Client: The target is the HTH-type transcriptional regulator ImmR, from Bacillota.

Target sequence: MYRRIRDLREDKDLTQREMGKILNCSQRVYSNYERGDLDIPTDILIKLARFYNTTTDYILGLTDKKERQ

Starting antibody Fv: VH: EVQLVQSGAEVKKPGASVKVSCKASGYTFTKFDIHWVRQAPGQGLEWIGGIIILPDTPYYRRKFQGRVTMTADTSTSTVYMELSSLRSEDTAVYYCARTGEGDDGSAMYGAYWGQGTLVTVSS VL: DVQVTQSPSSLSASVGDRVTITCRSSQSLLKPSGFQALSWYLHKPGKAPQLLIYDASNRASGVPDRFSGSGSGTDFTLTISSLQPEDFATYYCLQYYRRPYTFGQGTKVEIK

Structure prediction before any mutation:
């Protein structure tokens, strides 16, 4: 489960359906990314990092630093 | 710096529509949502809805669903709010407002506001 | 829907007085990252609302330090430590935790 992706979305008060539109995927596919039931493609990870102005390492839990360096 | 400049006052009859513009400058237009808030005479502030600029994704308070349409034109950095089937209770000053983020990354609502647009609905 | 209720609805005070306004939410406004999705605005007739406080306690840029916000969860307070003539206005809290976003009913501050 990628808890940070859910937290980032909830902080901005975005719905999973809106994230699907932003990422050009269905709500169901996005929900599966967020729960960890489907591996996140690299291009989707990059889009998420850019959209939230953070790093792929932060999203993946490899650092606690949210801000880009 | 960041500015939101709204179109001028409107006088409308019941049943008509009004379209208010909000031109943004001083920032990357697609980075932040624009929200609309109104204040009727003698009343408090009321949130109408907002729009994610890219991809063009409006969201509305339920009571306005079906009567309000929000759109964005990225070529002119302008958001529009159209309210149809006007009633006398729609007489209000309408504001656009931009979201933002604080230095600590916390969400900031209504950091920048347009000057307001008076819409008067009278018979 | 999340509701917020302000108290008092109006008050009269003299220049130099300490003014306290409360805002109570029907549910917690705490976001996963730890910020409180509550803001305070000053609104004068004929002018746009002005953001005073965001994240319950952070002063917006250019806001005098006599304005402070406090509280967490459901109970929030705006304090004006020494009321100035320009502080005569109506004050609103706003929850932006979850759509639809809702303002308090307002607190009119009148100077004696």
């Amino acid at each position: 489960m990628y808890r940070r992706i859910r937290d980032l979305r909830e902080d901005k008060d975005l719905t999973q359906r809106e994230m699907g539109k932003i990422l050009n995927c269905s709500q169901r596919v996005y929900s599966n990314y967020e729960r960890g039931d489907l591996d996140i493609p690299t291009d989707i990870l990059i889009k998420l990092a850019r959209f939230y102005n953070t790093t792929t390492d932060y999203i993946l839990g490899l650092t606690d630093k949210k801000e880009r360096q | 710096e960041v500015q939101l400049v709204q179109s001028g006052a409107e006088v409308k009859k019941p049943g008509a529509s009004v379209k208010v513009s909000c031109k943004a400058s001083g920032y990357t237009f697609t980075k932040f949502d624009i929200h609309w808030v109104r204040q009727a005479p003698g009343q408090g502030l009321e949130w109408i809805g907002g729009i994610i600029i890219l991809p063009d994704t409006p969201y509305y308070r339920r009571k306005f669903q079906g009567r309000v349409t929000m759109t964005a034109d990225t070529s002119t950095s302008t958001v529009y709010m159209e309210l149809s089937s006007l009633r006398s209770e729609d007489t209000a000053v309408y504001y656009c407002a931009r979201t933002g983020e604080g230095d600590d990354g916390s969400a900031m609502y209504g950091a920048y506001w347009g000057q307001g647009t008076l819409v008067t609905v009278s018979s | 829907d999340v509701q917020v209720t302000q108290s008092p609805s109006s008050l009269s005070a003299s220049v130099g007085d300490r003014v306290t306004i409360t805002c109570r939410s029907s549910q917690s406004l705490l976001k996963p990252s730890g910020f409180q999705a509550l803001s305070w605005y000053l609104h004068k007739p004929g002018k746009a609302p002005q953001l005073l406080i965001y994240d319950a306690s952070n002063r917006a840029s250019g806001v005098p330090d006599r304005f402070s916000g406090s509280g967490s969860g459901t109970d929030f307070t705006l304090t004006i430590s020494s009321l100035q003539p320009e502080d005569f206005a109506t004050y609103y809290c706003l929850q932006y935790y979850r759509r639809p976003y809702t303002f308090g009913q307002g607190t009119k501050v009148e100077i004696k």

Consultant: Every structure and effect discussed here is a computational prediction, with no laboratory measurement behind it.

Client: Numbering sequentially along each chain, heavy (HC) and light (LC), the first step is HC D103G. What happens when this CDR-H3 aspartate, which only grazes the target, loses its side chain?

Consultant: Predicted binding is improved, and the edit enters the working design. The glycine makes no lasting contact, and HC E101 loses its salt bridge to target K12, so the contacts don't explain the gain. Shedding a negative charge near an acidic site may help.

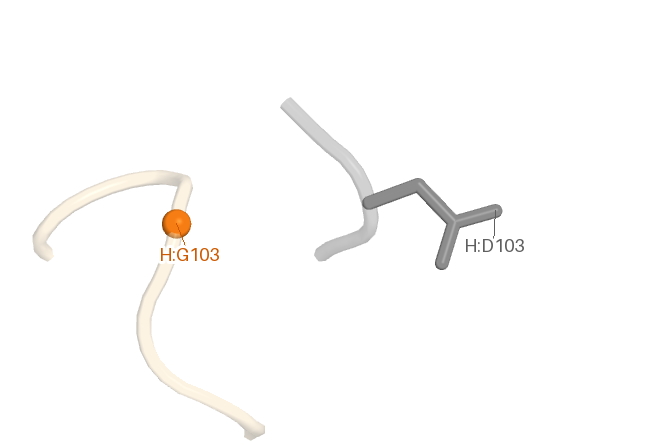
HC D103G, with the old binder overlaid on the new pose, old in gray and new in orange; target residues, blue in close-ups, are too distant to appear. The close-ups each come from a single predicted structure, whose polar contacts are dashed; a bond that most other predictions lack is treated as absent in the text.

Client: LC R99, in CDR-L3, forms salt bridges with target D13 and E18, plus hydrogen bonds to D13 involving each partner's backbone. How does LC R99Y fare?

Consultant: Predicted binding is sharply reduced, so arginine stays. The variant has no reliable modelled pose, but a neutral tyrosine presumably cannot replace a positive charge linking two acidic side chains.

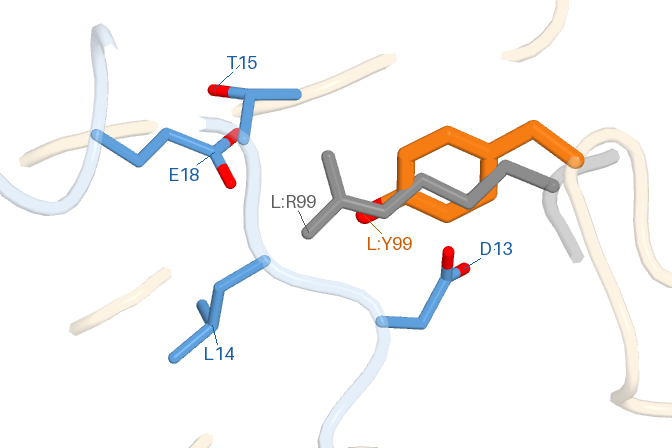
LC R99Y, overlaid on the earlier design's pose, with target D13, L14, T15 and E18.

Client: LC P32, in CDR-L1, rests against D7 and E10 on a target helix. What about LC P32R?

Consultant: It is predicted to be harmful and is dropped. The arginine forms salt bridges with target D7 and E10 and a backbone hydrogen bond to D11, but also comes close to target R6. That repulsion, or the loss of proline's rigidity, may outweigh the new bonds.

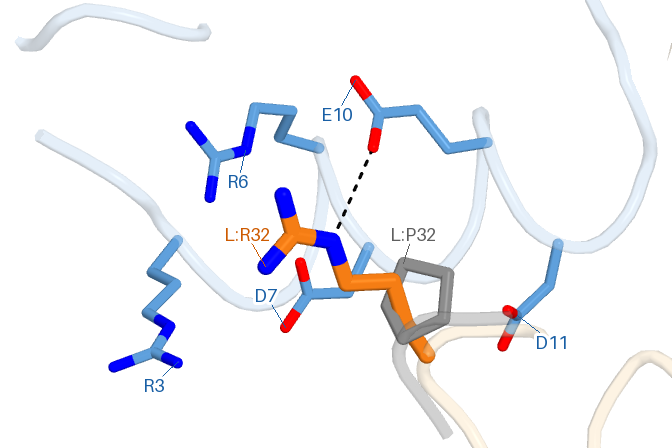
LC P32R with target R3, R6, D7, E10 and D11.

Client: Back in CDR-H3, HC D104 has no consistent contact with the target. What does HC D104W do?

Consultant: It improves predicted binding and joins HC D103G in the working design. The tryptophan lies against target L8, Y58 and K66. The gain could come from that packing or from removing another negative charge; this step alone cannot separate the two.

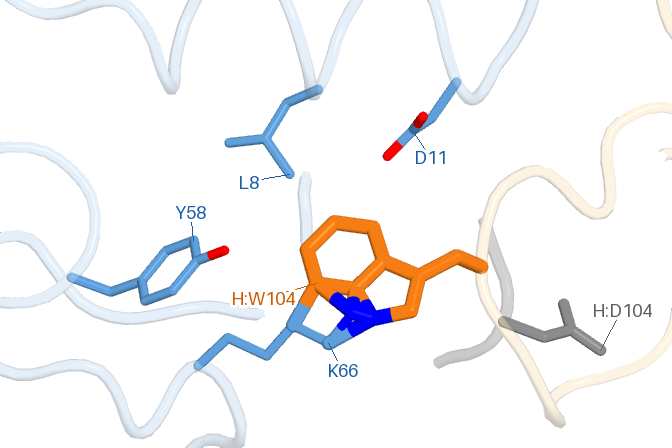
HC D104W with target L8, D11, Y58 and K66.

Client: LC K31, in CDR-L1, hydrogen-bonds to the backbone of target E10 and lies along E10 and D11. What comes of LC K31W?

Consultant: Predicted binding is greatly reduced, and lysine is kept. No dependable pose emerges for the variant. A slender, positive side chain probably suits this acidic stretch in a way that a bulky, neutral ring system cannot.

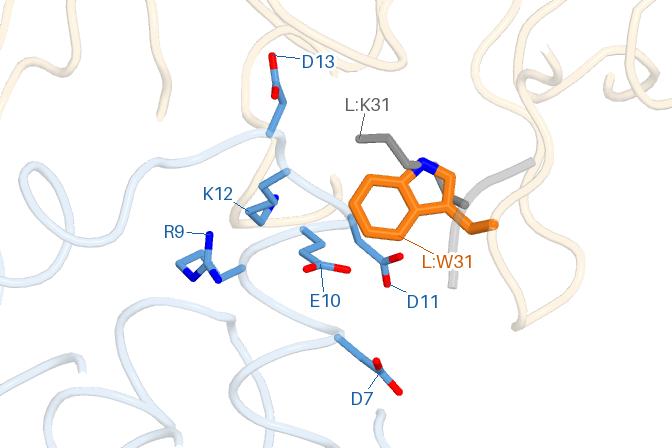
LC K31W, overlaid on the earlier design's pose, with target D7 and R9 through D13.

Client: In CDR-H2, HC I52 sits against target E18. How does HC I52Y compare?

Consultant: This edit is predicted to be very harmful, so it is set aside. The tyrosine meets target L14 and F51 instead, while LC K31 loses its packing against target E10 and LC Y101 loses its packing against target D13. The larger ring may fit only by shifting the antibody.

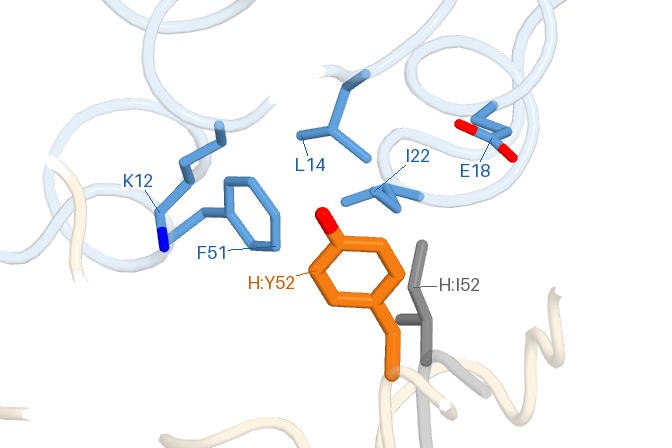
HC I52Y with target K12, L14, E18, I22 and F51.

Client: HC W104 now contacts target L8, Y58 and K66. What if HC W104A trims it to a methyl group?

Consultant: Predicted binding is essentially unchanged, and the working design retains tryptophan. Alanine touches only target K66, so the ring's extra packing seems dispensable. The earlier gain at this position probably owes more to removing the aspartate.

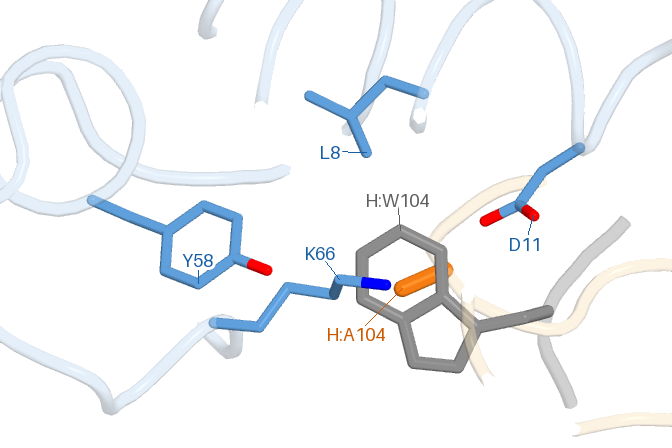
HC W104A with target L8, D11, Y58 and K66.

Client: HC P55, in CDR-H2, leans on K21 and I22 in a target helix. What is the effect of HC P55I?

Consultant: It is predicted to be helpful and is carried forward. Isoleucine keeps both contacts and reaches target E18 as well, while HC T57 gains a hydrogen bond to target K21. The branched hydrophobic side chain likely covers the helix better, and replacing proline may let the loop settle.

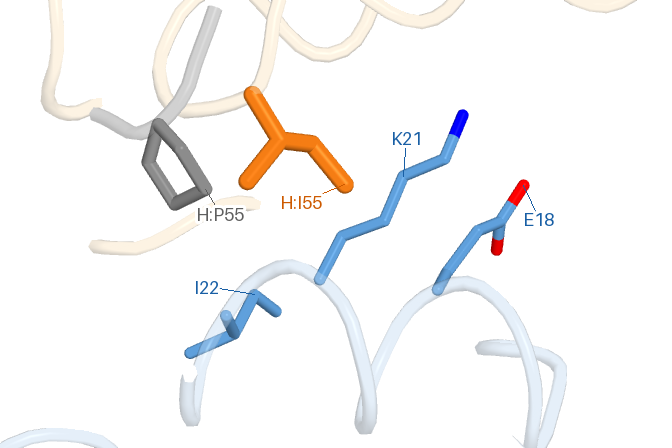
HC P55I with target E18, K21 and I22.

Client: The backbone of HC G102, in CDR-H3, hydrogen-bonds to target K12. Does HC G102E make a difference?

Consultant: It leaves predicted binding about the same, so glycine remains. The glutamate only brushes target K12, without the backbone bond or a salt bridge. Placing an acid near a lysine apparently does not ensure that they pair.

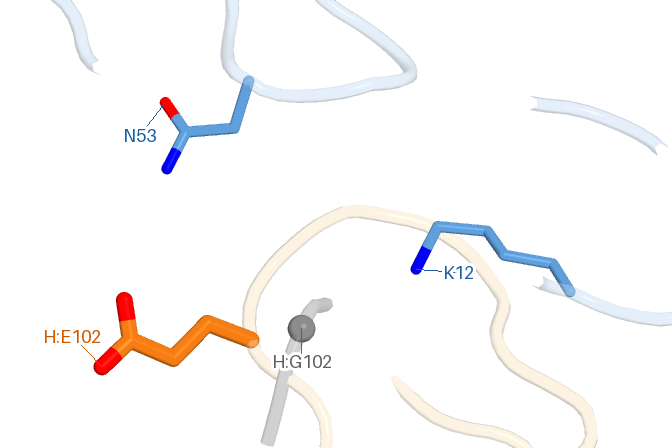
HC G102E with target K12 and N53.

Client: LC P32Y puts an aromatic ring where the proline meets target D7 and E10. How does that step go?

Consultant: Predicted binding is reduced, and proline stays. Tyrosine preserves both contacts and adds a backbone hydrogen bond to target D11, but LC K31 no longer rests against target E10. Since a neutral replacement also does harm, loop shape looks a likelier cause than charge alone.

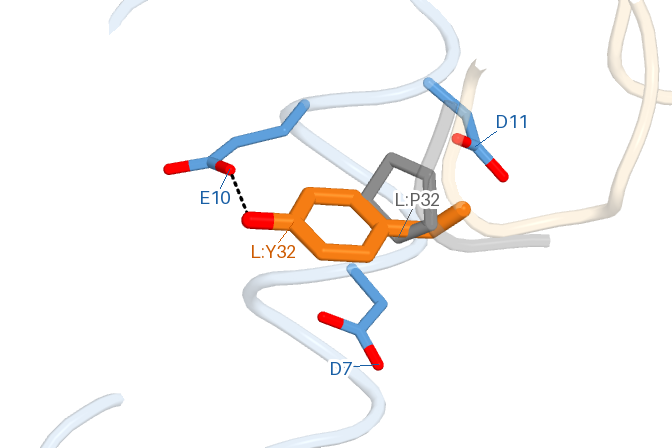
LC P32Y with target D7, E10 and D11.

Client: Further along CDR-L1, LC F35 lies against target D11. What follows from LC F35R?

Consultant: The edit is predicted to be harmless, though it is not adopted. Arginine makes a salt bridge with target D11 and a hydrogen bond to its backbone, and HC W104 picks up contact with target Y52. The new polar bonds may only repay the lost ring packing and the cost of stripping water from the charges.

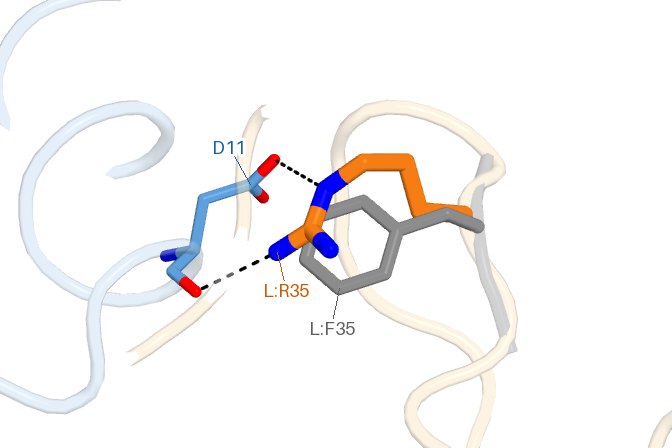
LC F35R with target D11.

Client: HC M108, in CDR-H3, has only a glancing contact with target K12. What about HC M108E?

Consultant: Predicted binding is effectively unchanged, and methionine is retained. The glutamate finds no stable partner on the target, which suggests that this position is too peripheral for the added charge to matter.

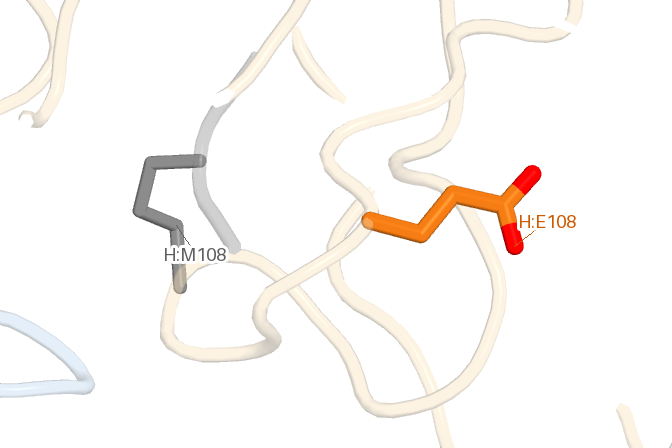
HC M108E, with the old binder overlaid on the new pose and no target residue near enough to draw.

Client: HC S106, in the same loop, also just skims target K12. How does HC S106Y turn out?

Consultant: There is no clear change in predicted binding, so serine stays. The tyrosine does pack against target K12, but contact with a flexible lysine side chain may be worth little.

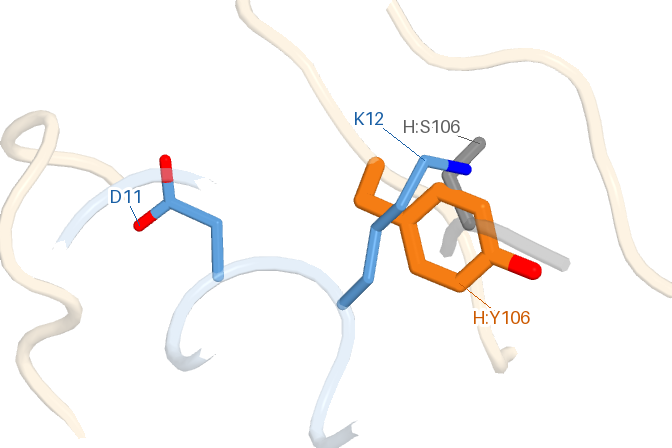
HC S106Y with target D11 and K12.

Client: LC P32M swaps the proline beside target D7 and E10 for a flexible hydrophobic residue. What is the result?

Consultant: It is predicted to be harmful and is left out. Methionine contacts only target D7, and LC K31 again loses its packing against target E10. With charged, aromatic and flexible nonpolar replacements all faring worse, proline probably serves to hold CDR-L1 in shape.

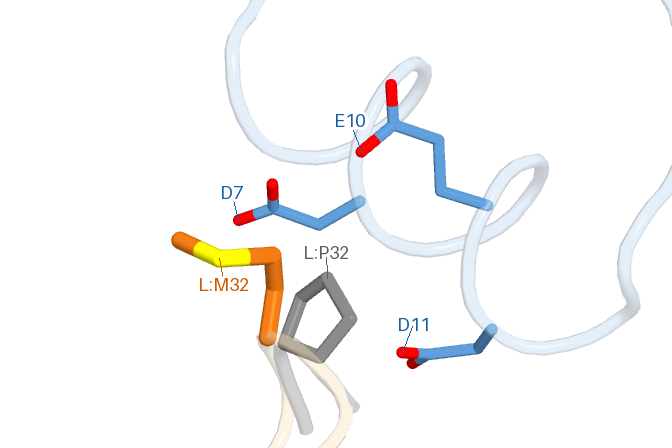
LC P32M with target D7, E10 and D11.

Client: And HC S106R, which puts a positive charge where the serine lightly touches target K12?

Consultant: Predicted binding is about unchanged, and the working design stays as it is. Arginine merely grazes target D11 and K12, forming no salt bridge. Together with the tyrosine result, this suggests a tolerant position at the rim of the interface.

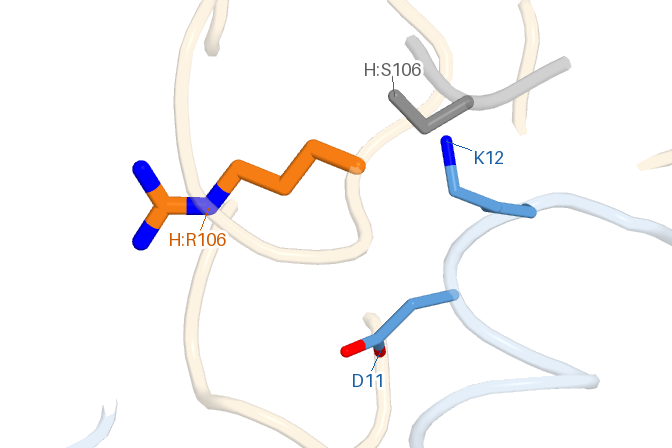
HC S106R, with the old binder overlaid on the new pose, beside target D11 and K12.

Client: LC R99N places a short polar side chain where arginine bridges target D13 and E18. What does that do?

Consultant: It reduces predicted binding, so arginine is kept. Asparagine holds on to target D13 through its own backbone hydrogen bond, but the salt bridges and the bond to the target's backbone disappear. The penalty is milder than with tyrosine, yet both point to a need for arginine's charge and reach.

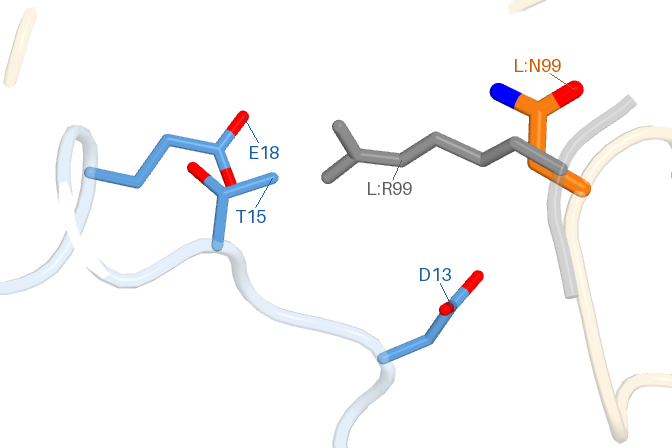
LC R99N with target D13, T15 and E18.

Client: With HC P55I now in place, HC I52 still rests on target E18. How does HC I52Y behave in this setting?

Consultant: Predicted binding is again reduced, though less steeply, and isoleucine stays. The tyrosine contacts target L14, I22 and F51 in place of E18. Reaching more hydrophobic residues does not pay in either setting, possibly because the ring is too large to sit comfortably.

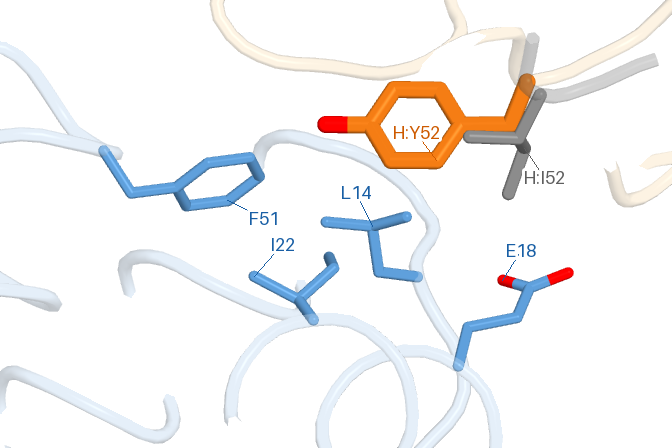
HC I52Y with target L14, E18, I22 and F51.

Client: Which design comes out best overall?

Consultant: The working design with HC D103G+D104W+P55I and an unaltered LC. Its predicted binding is greatly improved over the start, and its interface is modelled with confidence.

Its sequence: VH: EVQLVQSGAEVKKPGASVKVSCKASGYTFTKFDIHWVRQAPGQGLEWIGGIIILIDTPYYRRKFQGRVTMTADTSTSTVYMELSSLRSEDTAVYYCARTGEGGWGSAMYGAYWGQGTLVTVSS VL: DVQVTQSPSSLSASVGDRVTITCRSSQSLLKPSGFQALSWYLHKPGKAPQLLIYDASNRASGVPDRFSGSGSGTDFTLTISSLQPEDFATYYCLQYYRRPYTFGQGTKVEIK

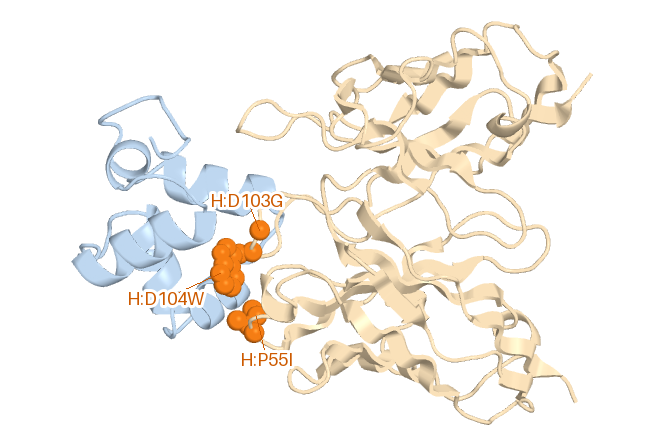
The whole final complex, with the target pale blue, the antibody pale orange and HC D103G+D104W+P55I as orange spheres.

Client: So what does this target want from a binder?

Consultant: The predictions favor an LC that meets the target's acidic residues with well-placed positive charges and hydrogen bonds. That means arginine at LC 99 for target D13 and E18, lysine at LC 31 for target E10 and D11, and proline at LC 32 against target D7 and E10. LC S33 and LC Y101 add hydrogen bonds to target D11 and D13 respectively, though no edit tests them. LC 35 accepts phenylalanine or arginine.

On the HC, they favor branched hydrophobic side chains, with isoleucine at 52 and 55 against the target helix bearing E18, K21 and I22, and HC T57 bonding to target K21. HC 103 and 104 do better without aspartate: glycine suits the former, and tryptophan or alanine the latter. HC 102, 106 and 108 tolerate the replacements tried, even glutamate at 102 and 108.

The predictions argue against aromatic bulk at LC 31, LC 99 or HC 52, against removing the charge at LC 99, and against replacing LC P32. Extra contacts alone, even salt bridges, are no guarantee of improved predicted binding.